Binder design review: a helical minibinder on a cyclic nucleotide-binding domain

A tryptophan, broad, flat and mostly greasy, is the most distinctive residue of this site. It belongs to the target, a cyclic nucleotide-binding domain-containing protein from Gammaproteobacteria. Near it lie a leucine and an arginine, and beyond them a long helix offers a greasy stripe edged with positive charge. The binder is a 67-residue minibinder that lays its first two helices against this surface. Nothing here was tested at the bench: the structures and all effects on binding are model predictions.

Target sequence: MLTDEQLKKYGFFKPLTDERAAAIVALAKTINLPADTEVLREGQQADNLYLVLEGRLSLAMYVPGRAPEKSIVSTISRGELLGWSALLPGRMWQATARTLKPPRLLAIDGTKLRELCDRDHEIGYAVMKHVLTVVGQRLAESRLQLLDMFAHPDG

Starting binder sequence: SDDDDAALYLAFLDFPIDFVERASDKLSVEQMLITIKFGIDLLANQHNPEKLRRSGRDFVREYRRSQ

In silico complex, binder last:
């Protein structure tokens, strides 16, 4: 069971009051997984947002096209967020996440979290700002590959 | 051209971070969700310039509607 002090060590919870953090935790379950386990599989329905409490995962995105089978690979570690597509209704995972170092994860129901964000706009602002920052960081990491695809076609 | 369009869309990739950090109390939750959706679509379609352009047009349309 995570205490209020333990929760504040994670950036996702840091801007929230203890009461609001507890409201999110009430929507969540802690899970422990062995190494070499798929947490997200590309094409499956996105249902949970995950916060890595301990351990490490790989995230691989399928990149078909001119450089077929090319994967964008990232490492997701303690304190990092995974599965933000779960905040959007009807979304499927666009990437596959696999455990490397056995993780402990906080699995947060995406639909219920979206509804909570709508009911409590302080929660909504904090959660969405954090998710937007994470998505933006992933985009920045991918930007060089995208520029290479468009800037170096033939010359 | 297509190269100019692609460079424009790629420069647009910094928009979500910069926009949120500057407009902290001006964005609604709906506007942030629209922006997150755009970012996810960019990540999913980063290899396909035509899909990136479509995602950008959809984002602008939805964002204008939300104002």
């Amino acid at each position: 069971m995570l205490t209020d002090e333990q929760l504040k060590k994670y950036g996702f919870f840091k801007p929230l009051t203890d009461e609001r953090a507890a409201a999110i935790v009430a929507l969540a379950k802690t899970i422990n997984l062995p190494a070499d386990t798929e947490v997200l599989r590309e094409g499956q329905q996105a249902d949970n947002l995950y916060l890595v409490l301990e351990g490490r995962l790989s995230l691989a995105m399928y990149v078909p096209g001119r450089a077929p089978e090319k994967s964008i690979v990232s490492t997701i570690s303690r304190g990092e967020l995974l599965g933000w597509s779960a905040l959007l209704p009807g979304r499927m995972w666009q990437a596959t996440a696999r455990t490397l170092k056995p993780p402990r994860l906080l699995a947060i129901d995406g639909t219920k979290l979206r509804e909570l964000c709508d009911r409590d706009h302080e929660i909504g602002y904090a959660v969405m700002k954090h998710v937007l920052t994470v998505v933006g960081q992933r985009l920045a990491e991918s930007r060089l590959q995208l520029l290479d695809m468009f800037a170096h076609p033939d010359g | 051209s297509d190269d100019d369009d692609a460079a424009l869309y790629l420069a647009f990739l910094d928009f979500p971070i910069d926009f949120v950090e500057r407009a902290s109390d001006k964005l609604s939750v709906e506007q942030m969700l629209i922006t997150i959706k755009f970012g996810i679509d960019l990540l999913a379609n980063q290899h396909n310039p035509e899909k990136l352009r479509r995602s950008g047009r959809d984002f602008v349309r939805e964002y204008r509607r939300s104002q």

The tryptophan is Trp84, its neighbours are Leu88 and Arg91, and the long helix runs from about Tyr125 to Phe150. Each candidate below is compared with the parent sequence, the best design so far. Substitutions are carried forward only when predicted binding improves; otherwise the parent sequence stays as it is.

The first candidate is Val20→Met/Lys37→Glu/Ile40→Lys, and its predicted binding is unchanged. On binder helix 1, Val20 packs against target Lys129 and Leu132; Met20 reaches Leu132, Gly136 and Leu139 instead. On helix 2, Lys37 loses most of its contact with Leu88 as Glu, while Lys40 still lies against Trp84 but trades Leu88 for Gln94. Binder Ile36 and Leu43 also gain contact with Trp84, which may offset what is lost.

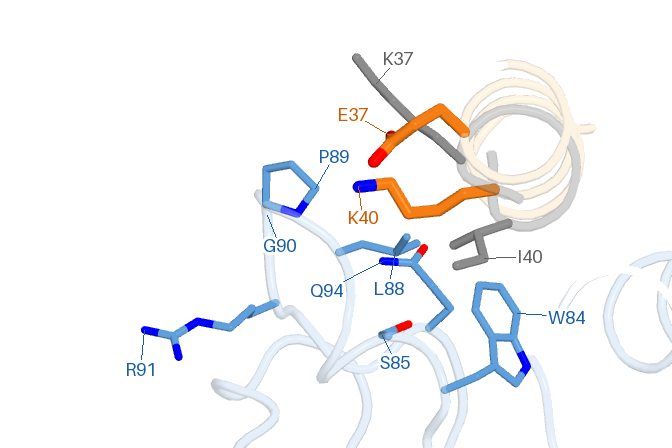
Ile40→Lys and Lys37→Glu beside target Trp84, Leu88 and Arg91; the old side chains are gray, the new ones orange and the target's residues blue. Here and below, any dashes link polar atoms that lie close in one sampled model; the text counts only contacts that most of the models share.

Next comes Ile36→Val/Leu42→Phe/Pro49→Lys, for which predicted binding is reduced. In the parent sequence, Ile36 sits on helix 2 against target Met128, Val131 and Leu132, Leu42 rests on Leu139, and Pro49 has no steady contact with the target. The model cannot place this variant reliably, so no new contacts can be read and the loss cannot be assigned to one substitution.

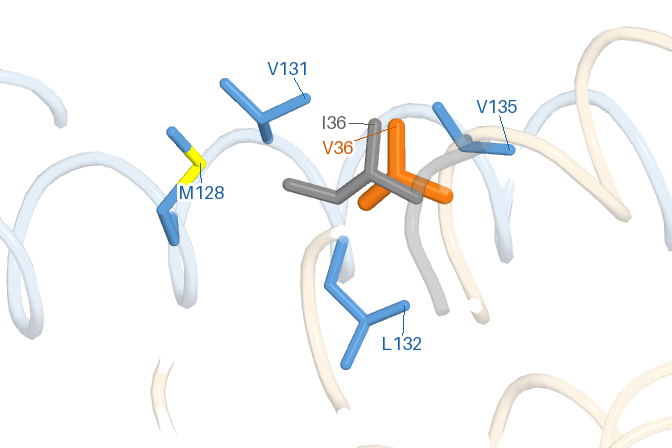
Ile36→Val with target Met128, Val131, Leu132 and Val135.

Leu10→Gln/Leu13→Met/Ala44→Gly leaves predicted binding unchanged. Leu10, on helix 1, has only slight contact with target Arg143 and Leu147, and Gln10 has none that lasts. Leu13 moves from Leu139 and Arg143 to Leu146, Leu147 and Phe150 when it becomes Met. Ala44, near the end of helix 2, gives up most of its contact with Gln94 as Gly. Met is long and greasy, so its new contacts plausibly make up for the small losses.

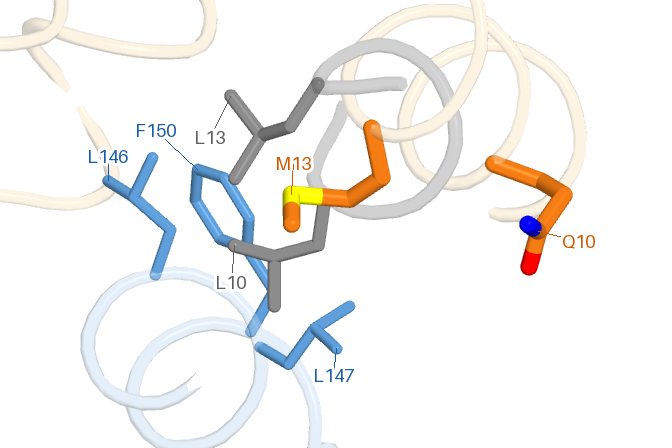
Leu13→Met and Leu10→Gln near target Leu146, Leu147 and Phe150, with the old binder laid onto the new pose.

The candidate Asp3→Pro/Asp41→Met also has unchanged predicted binding. Asp3, at the start of helix 1, has little contact with target Phe150, and Pro3 has none that is steady. Asp41, on helix 2, forms a salt bridge with Arg91 that Met, having no charge, cannot replace. The lost pair appears to cost little in this context, perhaps because it lies at the edge of the interface.

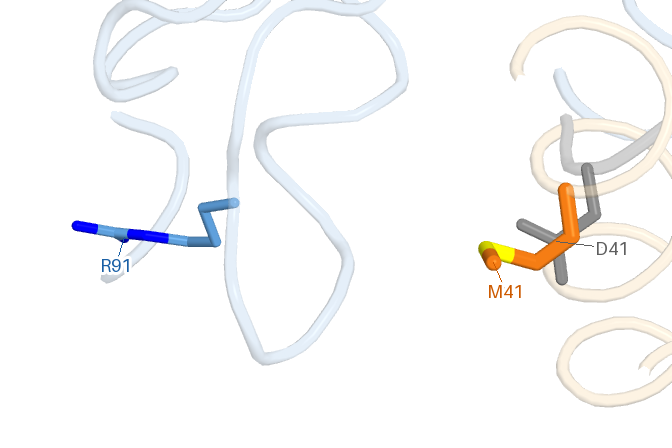
Asp41→Met beside target Arg91.

With Met32→Leu/Lys37→Val, predicted binding is reduced. Both positions are on helix 2: Met32 packs against target Tyr125 and Met128, and Lys37 against Leu88. The variant's pose is too uncertain to show what replaces these contacts. Either substitution, or the two together, could be responsible.

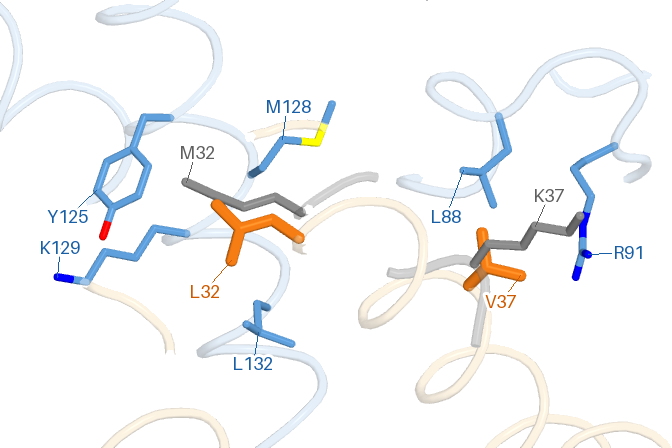
Met32→Leu and Lys37→Val with target Leu88, Arg91, Tyr125 and Met128 among the residues drawn.

Lys37→Ala is made alone, and predicted binding is unchanged. Ala37 keeps the contact with target Leu88 that Lys37 makes. Elsewhere, the hydrogen bond from the backbone of binder Ser24 to Tyr125 disappears. A small, uncharged side chain seems to be tolerated here, which suggests that the lysine's charge contributes little.

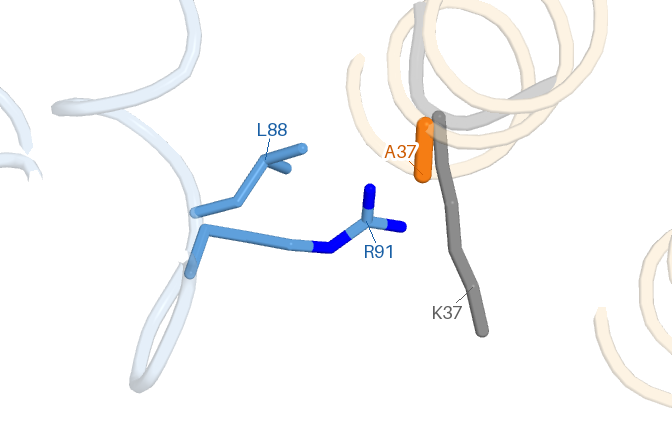
Lys37→Ala with target Leu88 and Arg91.

Ser24→Ile/Val29→Asn likewise leaves predicted binding unchanged. Ser24, near the end of helix 1, gives up its backbone hydrogen bond to target Tyr125, and Ile24 packs against Lys129 and Leu132. On helix 2, Val29 rests on Gly124 and Met128, while Asn29 makes only light contact with Cys117, His121, Tyr125 and Met128. The greasy contact gained at 24 may balance the one weakened at 29.

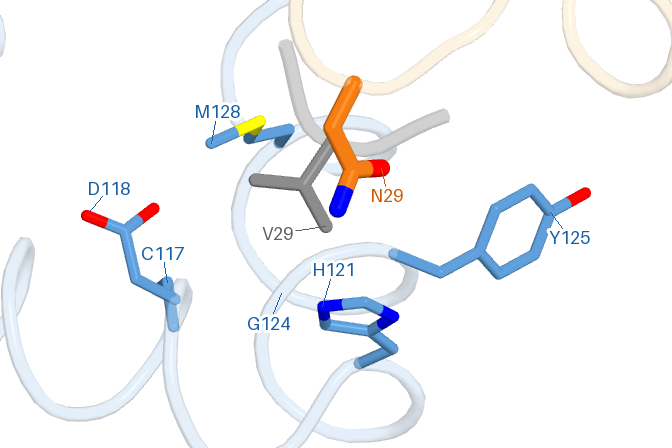
Val29→Asn with target Cys117, His121, Tyr125 and Met128 among the residues drawn.

For Ala6→Gly/Lys37→Tyr/Pro49→His, predicted binding is reduced. Ala6, on helix 1, packs against target Phe150, Lys37 against Leu88, and Pro49 against nothing steady. No trustworthy pose is available for the variant. The contacts therefore leave the cause open among the three substitutions.

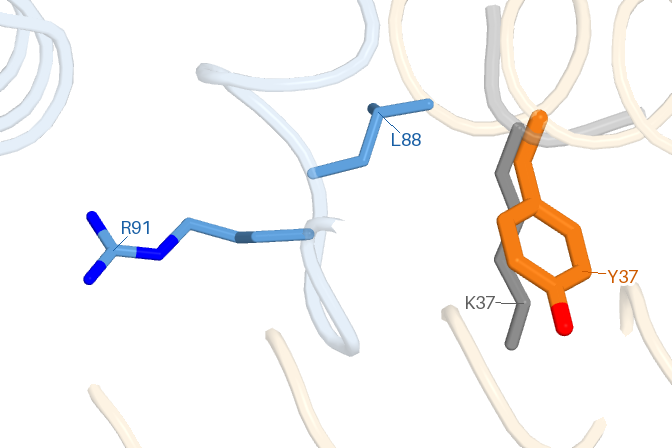
Lys37→Tyr with target Leu88 and Arg91.

Ile36→Met/Lys37→Ala/Pro49→Asp gives greatly reduced predicted binding. Ile36 fills the groove formed by target Met128, Val131 and Leu132, and Lys37 covers Leu88. The complex is not modelled with confidence, so the new contacts are unknown. Lys37→Ala was neutral by itself, which points suspicion toward Met36, Asp49 or the combination, without settling the matter.

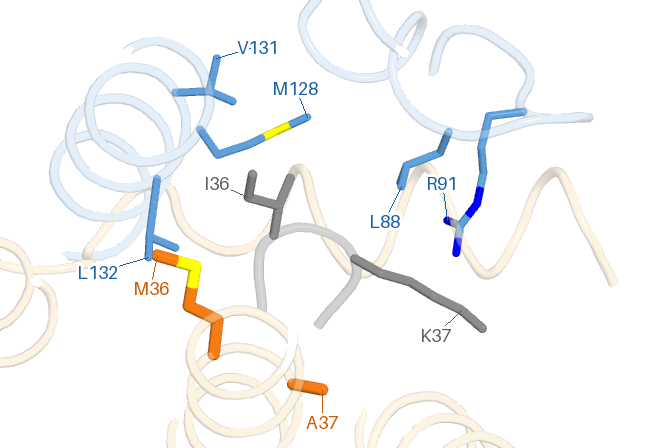
Ile36→Met and Lys37→Ala with target Leu88, Arg91, Met128, Val131 and Leu132, the variant laid onto the earlier design's pose.

In Ile36→Val/Asp41→Asn/Pro49→Ile, predicted binding is unchanged. Val36 holds on to target Val131 and Leu132 but loses Met128. Asn41 replaces the salt bridge to Arg91 with a hydrogen bond, and position 49 still has no steady contact. On helix 1, Tyr9 gains Phe150, Leu13 gains Leu146 and Pro16 gains Leu139. Val is greasy like Ile but smaller, which fits a contact that is trimmed rather than broken.

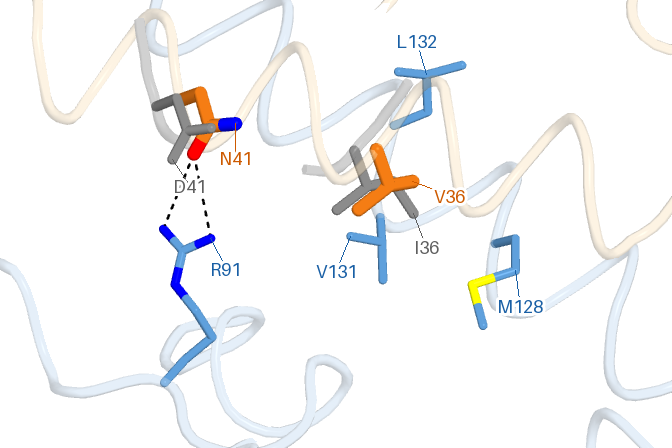
Ile36→Val and Asp41→Asn with target Arg91, Met128, Val131 and Leu132.

Met32→Ile/Ile36→His is the following candidate, and its predicted binding is greatly reduced. Met32 normally meets target Tyr125 and Met128, and Ile36 meets Met128, Val131 and Leu132. The variant has no dependable pose. A polar His is likely a poor match for the greasy surface facing position 36, though the effect of Ile32 cannot be separated from it.

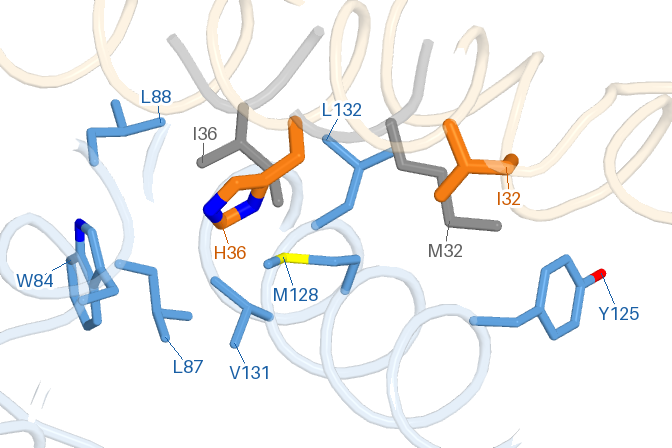
Ile36→His and Met32→Ile with target Trp84, Tyr125, Met128, Val131 and Leu132 among the residues drawn.

Gly39→Ala, a single substitution on helix 2, leaves predicted binding unchanged. Gly39 has slight contact with target Val135 and Leu139; Ala39 packs more firmly on Val135. One added methyl group evidently fits, but the extra contact appears too small to matter.

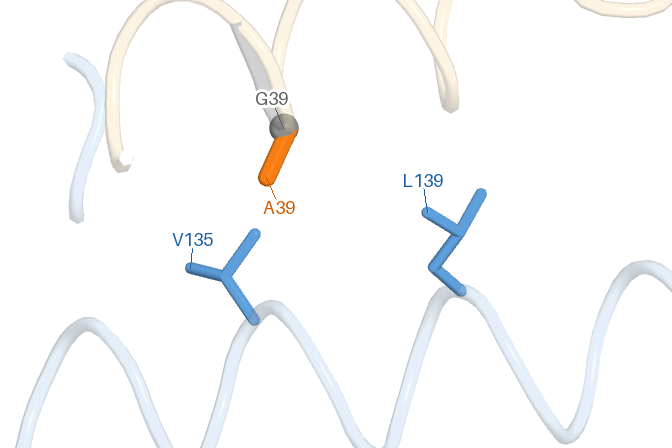
Gly39→Ala with target Val135 and Leu139.

Val20→Ile, also made alone, improves predicted binding, and Ile20 enters the parent sequence. Val20 packs against target Lys129 and Leu132, while Ile20 is seen only against Leu132. The listed contacts thus shrink and do not explain the gain; Ile's larger greasy surface is a possible reason.

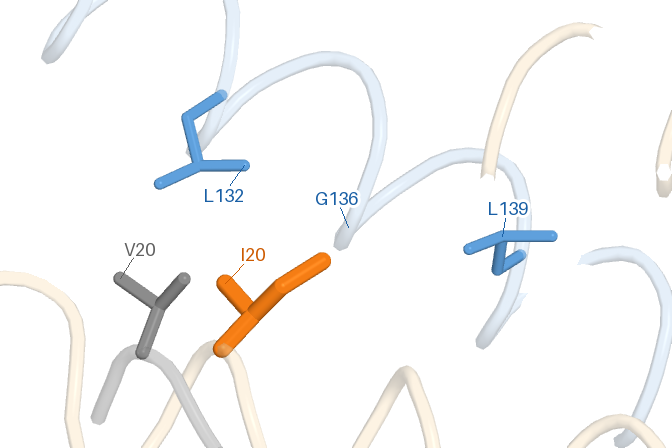
Val20→Ile with target Leu132, Gly136 and Leu139, the old binder laid onto the new pose.

Against this updated parent, Leu10→Ala/Leu13→Lys/Leu33→Gly has greatly reduced predicted binding. Leu10 now packs against target Arg143, Leu147 and Phe150, and Ala10 has no steady contact. Leu13 leaves Leu139, Ser142 and Arg143, and Lys13 only grazes Leu147. On helix 2, Leu33 loses Arg114 and most of Met128 as Gly. Binder Leu8, Tyr9 and Phe12 gain contacts near the end of the target helix, but these do not compensate. Removing so much greasy surface at once probably explains the drop, without showing which position matters most.

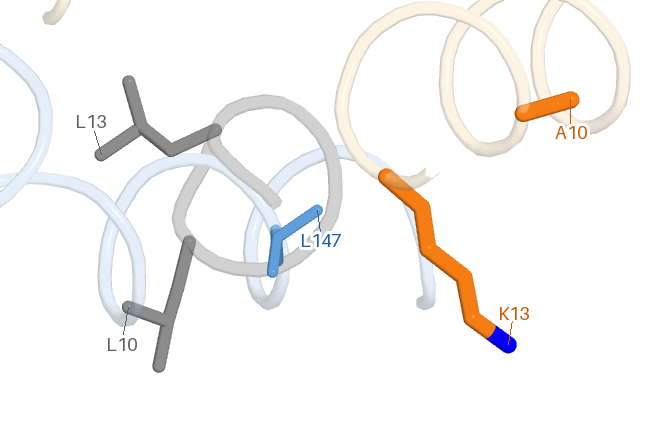
Leu13→Lys and Leu10→Ala near target Leu147, the old binder laid onto the new pose.

Lys37→Ile is tried by itself, and predicted binding is reduced. Lys37 packs against target Leu88; Ile37 loses that contact and only brushes Arg91. Binder Leu33 also comes away from Met128. A bulky greasy side chain seems ill suited to this charged rim, whereas the smaller Ala was tolerated.

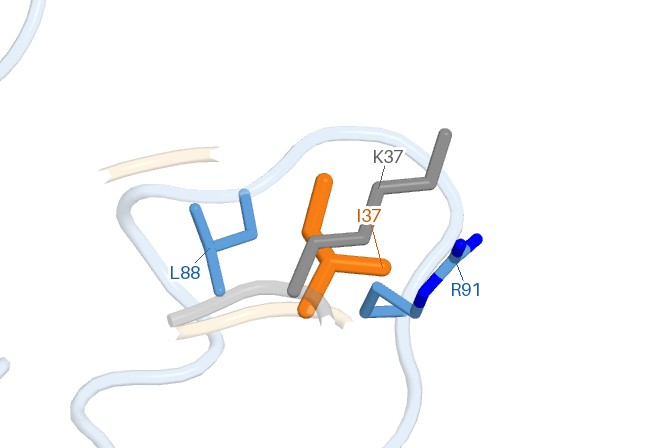
Lys37→Ile with target Leu88 and Arg91.

Ser24→Ile/Met32→Leu/Leu33→Gln greatly improves predicted binding, and all three substitutions join the parent sequence. Ser24 has only slight contact with target Leu132, while Ile24 packs against Lys129, Leu132 and Thr133. Leu32 keeps Tyr125, Met128 and Lys129 but gives up Leu132, and Gln33 keeps Met128 but gives up Arg114. The new greasy contact at 24 is the clearest gain, though no variant isolates it from the other two.

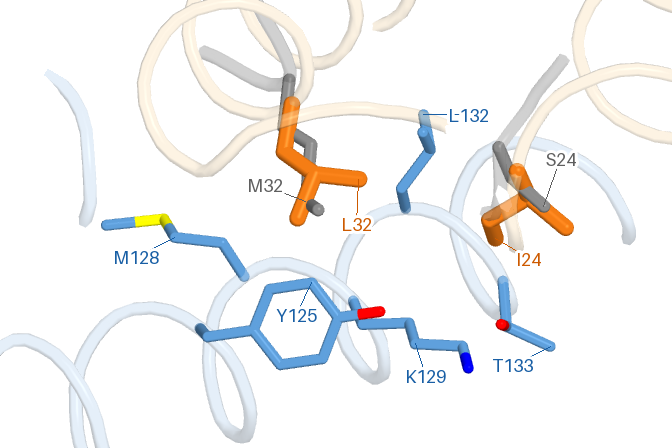
Met32→Leu and Ser24→Ile with target Tyr125, Met128, Lys129, Leu132 and Thr133.

Lys26→Arg/Gln46→Arg improves predicted binding again, and both arginines are carried forward. Position 26, on helix 1, has no steady target contact before or after. Gln46, in the loop after helix 2, packs on target Pro64. Arg46 keeps that contact, adds Met61, forms a salt bridge with Glu42, and hydrogen-bonds through its side chain to the backbone of Tyr62 and Gln94. Binder Leu42 and Leu43 give up some packing, while Tyr9 gains a hydrogen bond to Ser142. The opposite charges of Arg46 and Glu42 offer a likely reason, though the pair was not separated.

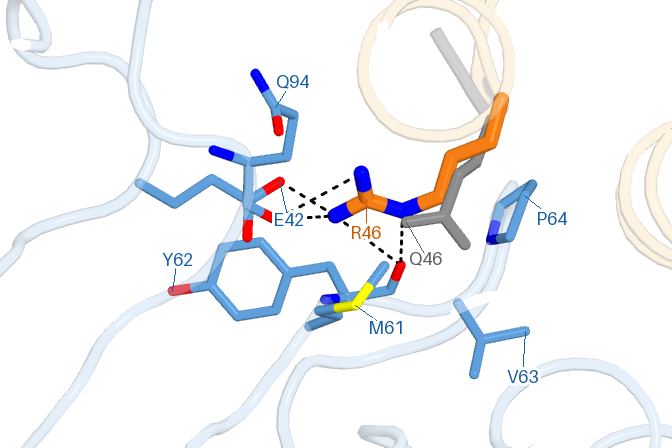
Gln46→Arg with target Glu42, Met61, Tyr62, Pro64 and Gln94 among the residues drawn.

Ile20→Arg/Leu42→Phe/Arg46→Gln greatly reduces predicted binding, so the parent sequence stands. Ile20 packs against target Leu132, Leu42 has slight contact with Leu139, and Arg46 holds the salt bridge and hydrogen bonds just described. The new complex cannot be placed with confidence. A charge against greasy Leu132 and the loss of Arg46's charge are both plausible causes, but neither is isolated.

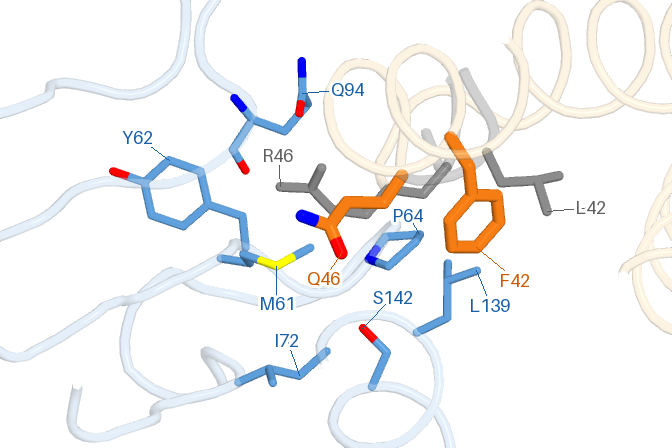
Arg46→Gln and Leu42→Phe with target Met61, Tyr62, Pro64, Gln94 and Leu139 among the residues drawn, the variant laid onto the earlier design's pose.

The best design overall is therefore the parent sequence carrying Ile20, Ile24, Arg26, Leu32, Gln33 and Arg46. Its predicted binding is much better than the starting design's, and its interface is modelled with confidence.

Final binder sequence: SDDDDAALYLAFLDFPIDFIERAIDRLSVEQLQITIKFGIDLLANRHNPEKLRRSGRDFVREYRRSQ

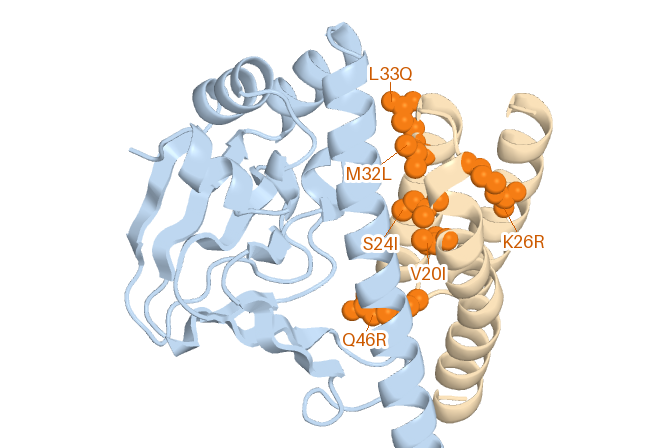
The whole final complex, with the target pale blue, the binder pale orange and the side chains that differ from the start shown as orange spheres.

What the predictions favor is a greasy core with charged contacts around it. At position 20, facing Leu132, Ile is the best-supported choice, since it helped alone; Met was neutral in company, and Arg appeared only in a failing combination. Position 24 accepts Ile against Lys129 and Leu132, neutral in one combination and part of a large gain in another. Position 36 is best kept as Ile against Met128, Val131 and Leu132. Val gave mixed results, and Met and His appeared only in candidates that lost heavily.

Leu10 and Leu13 pack against the far end of the target helix, around Leu139, Arg143 and Leu147. Gln10 with Met13 was tolerated, but Ala10 with Lys13 and Gly33 was not, so stripping several greasy side chains at once is best avoided. Leu32 and Gln33 belong to the best design, yet Leu32 also appeared in a losing pair, so their own value remains unclear.

At the rim, position 37 tolerates Lys or Ala beside Leu88 and Arg91, while Ile is unfavorable by itself. Asp41 pairs with Arg91, but replacing it made no clear difference in two combinations. Arg46 looks valuable for reaching Glu42 and the nearby loop, with the caution that it was never tested alone. Phe42 appeared only in losing combinations, and is a risk rather than a proven fault.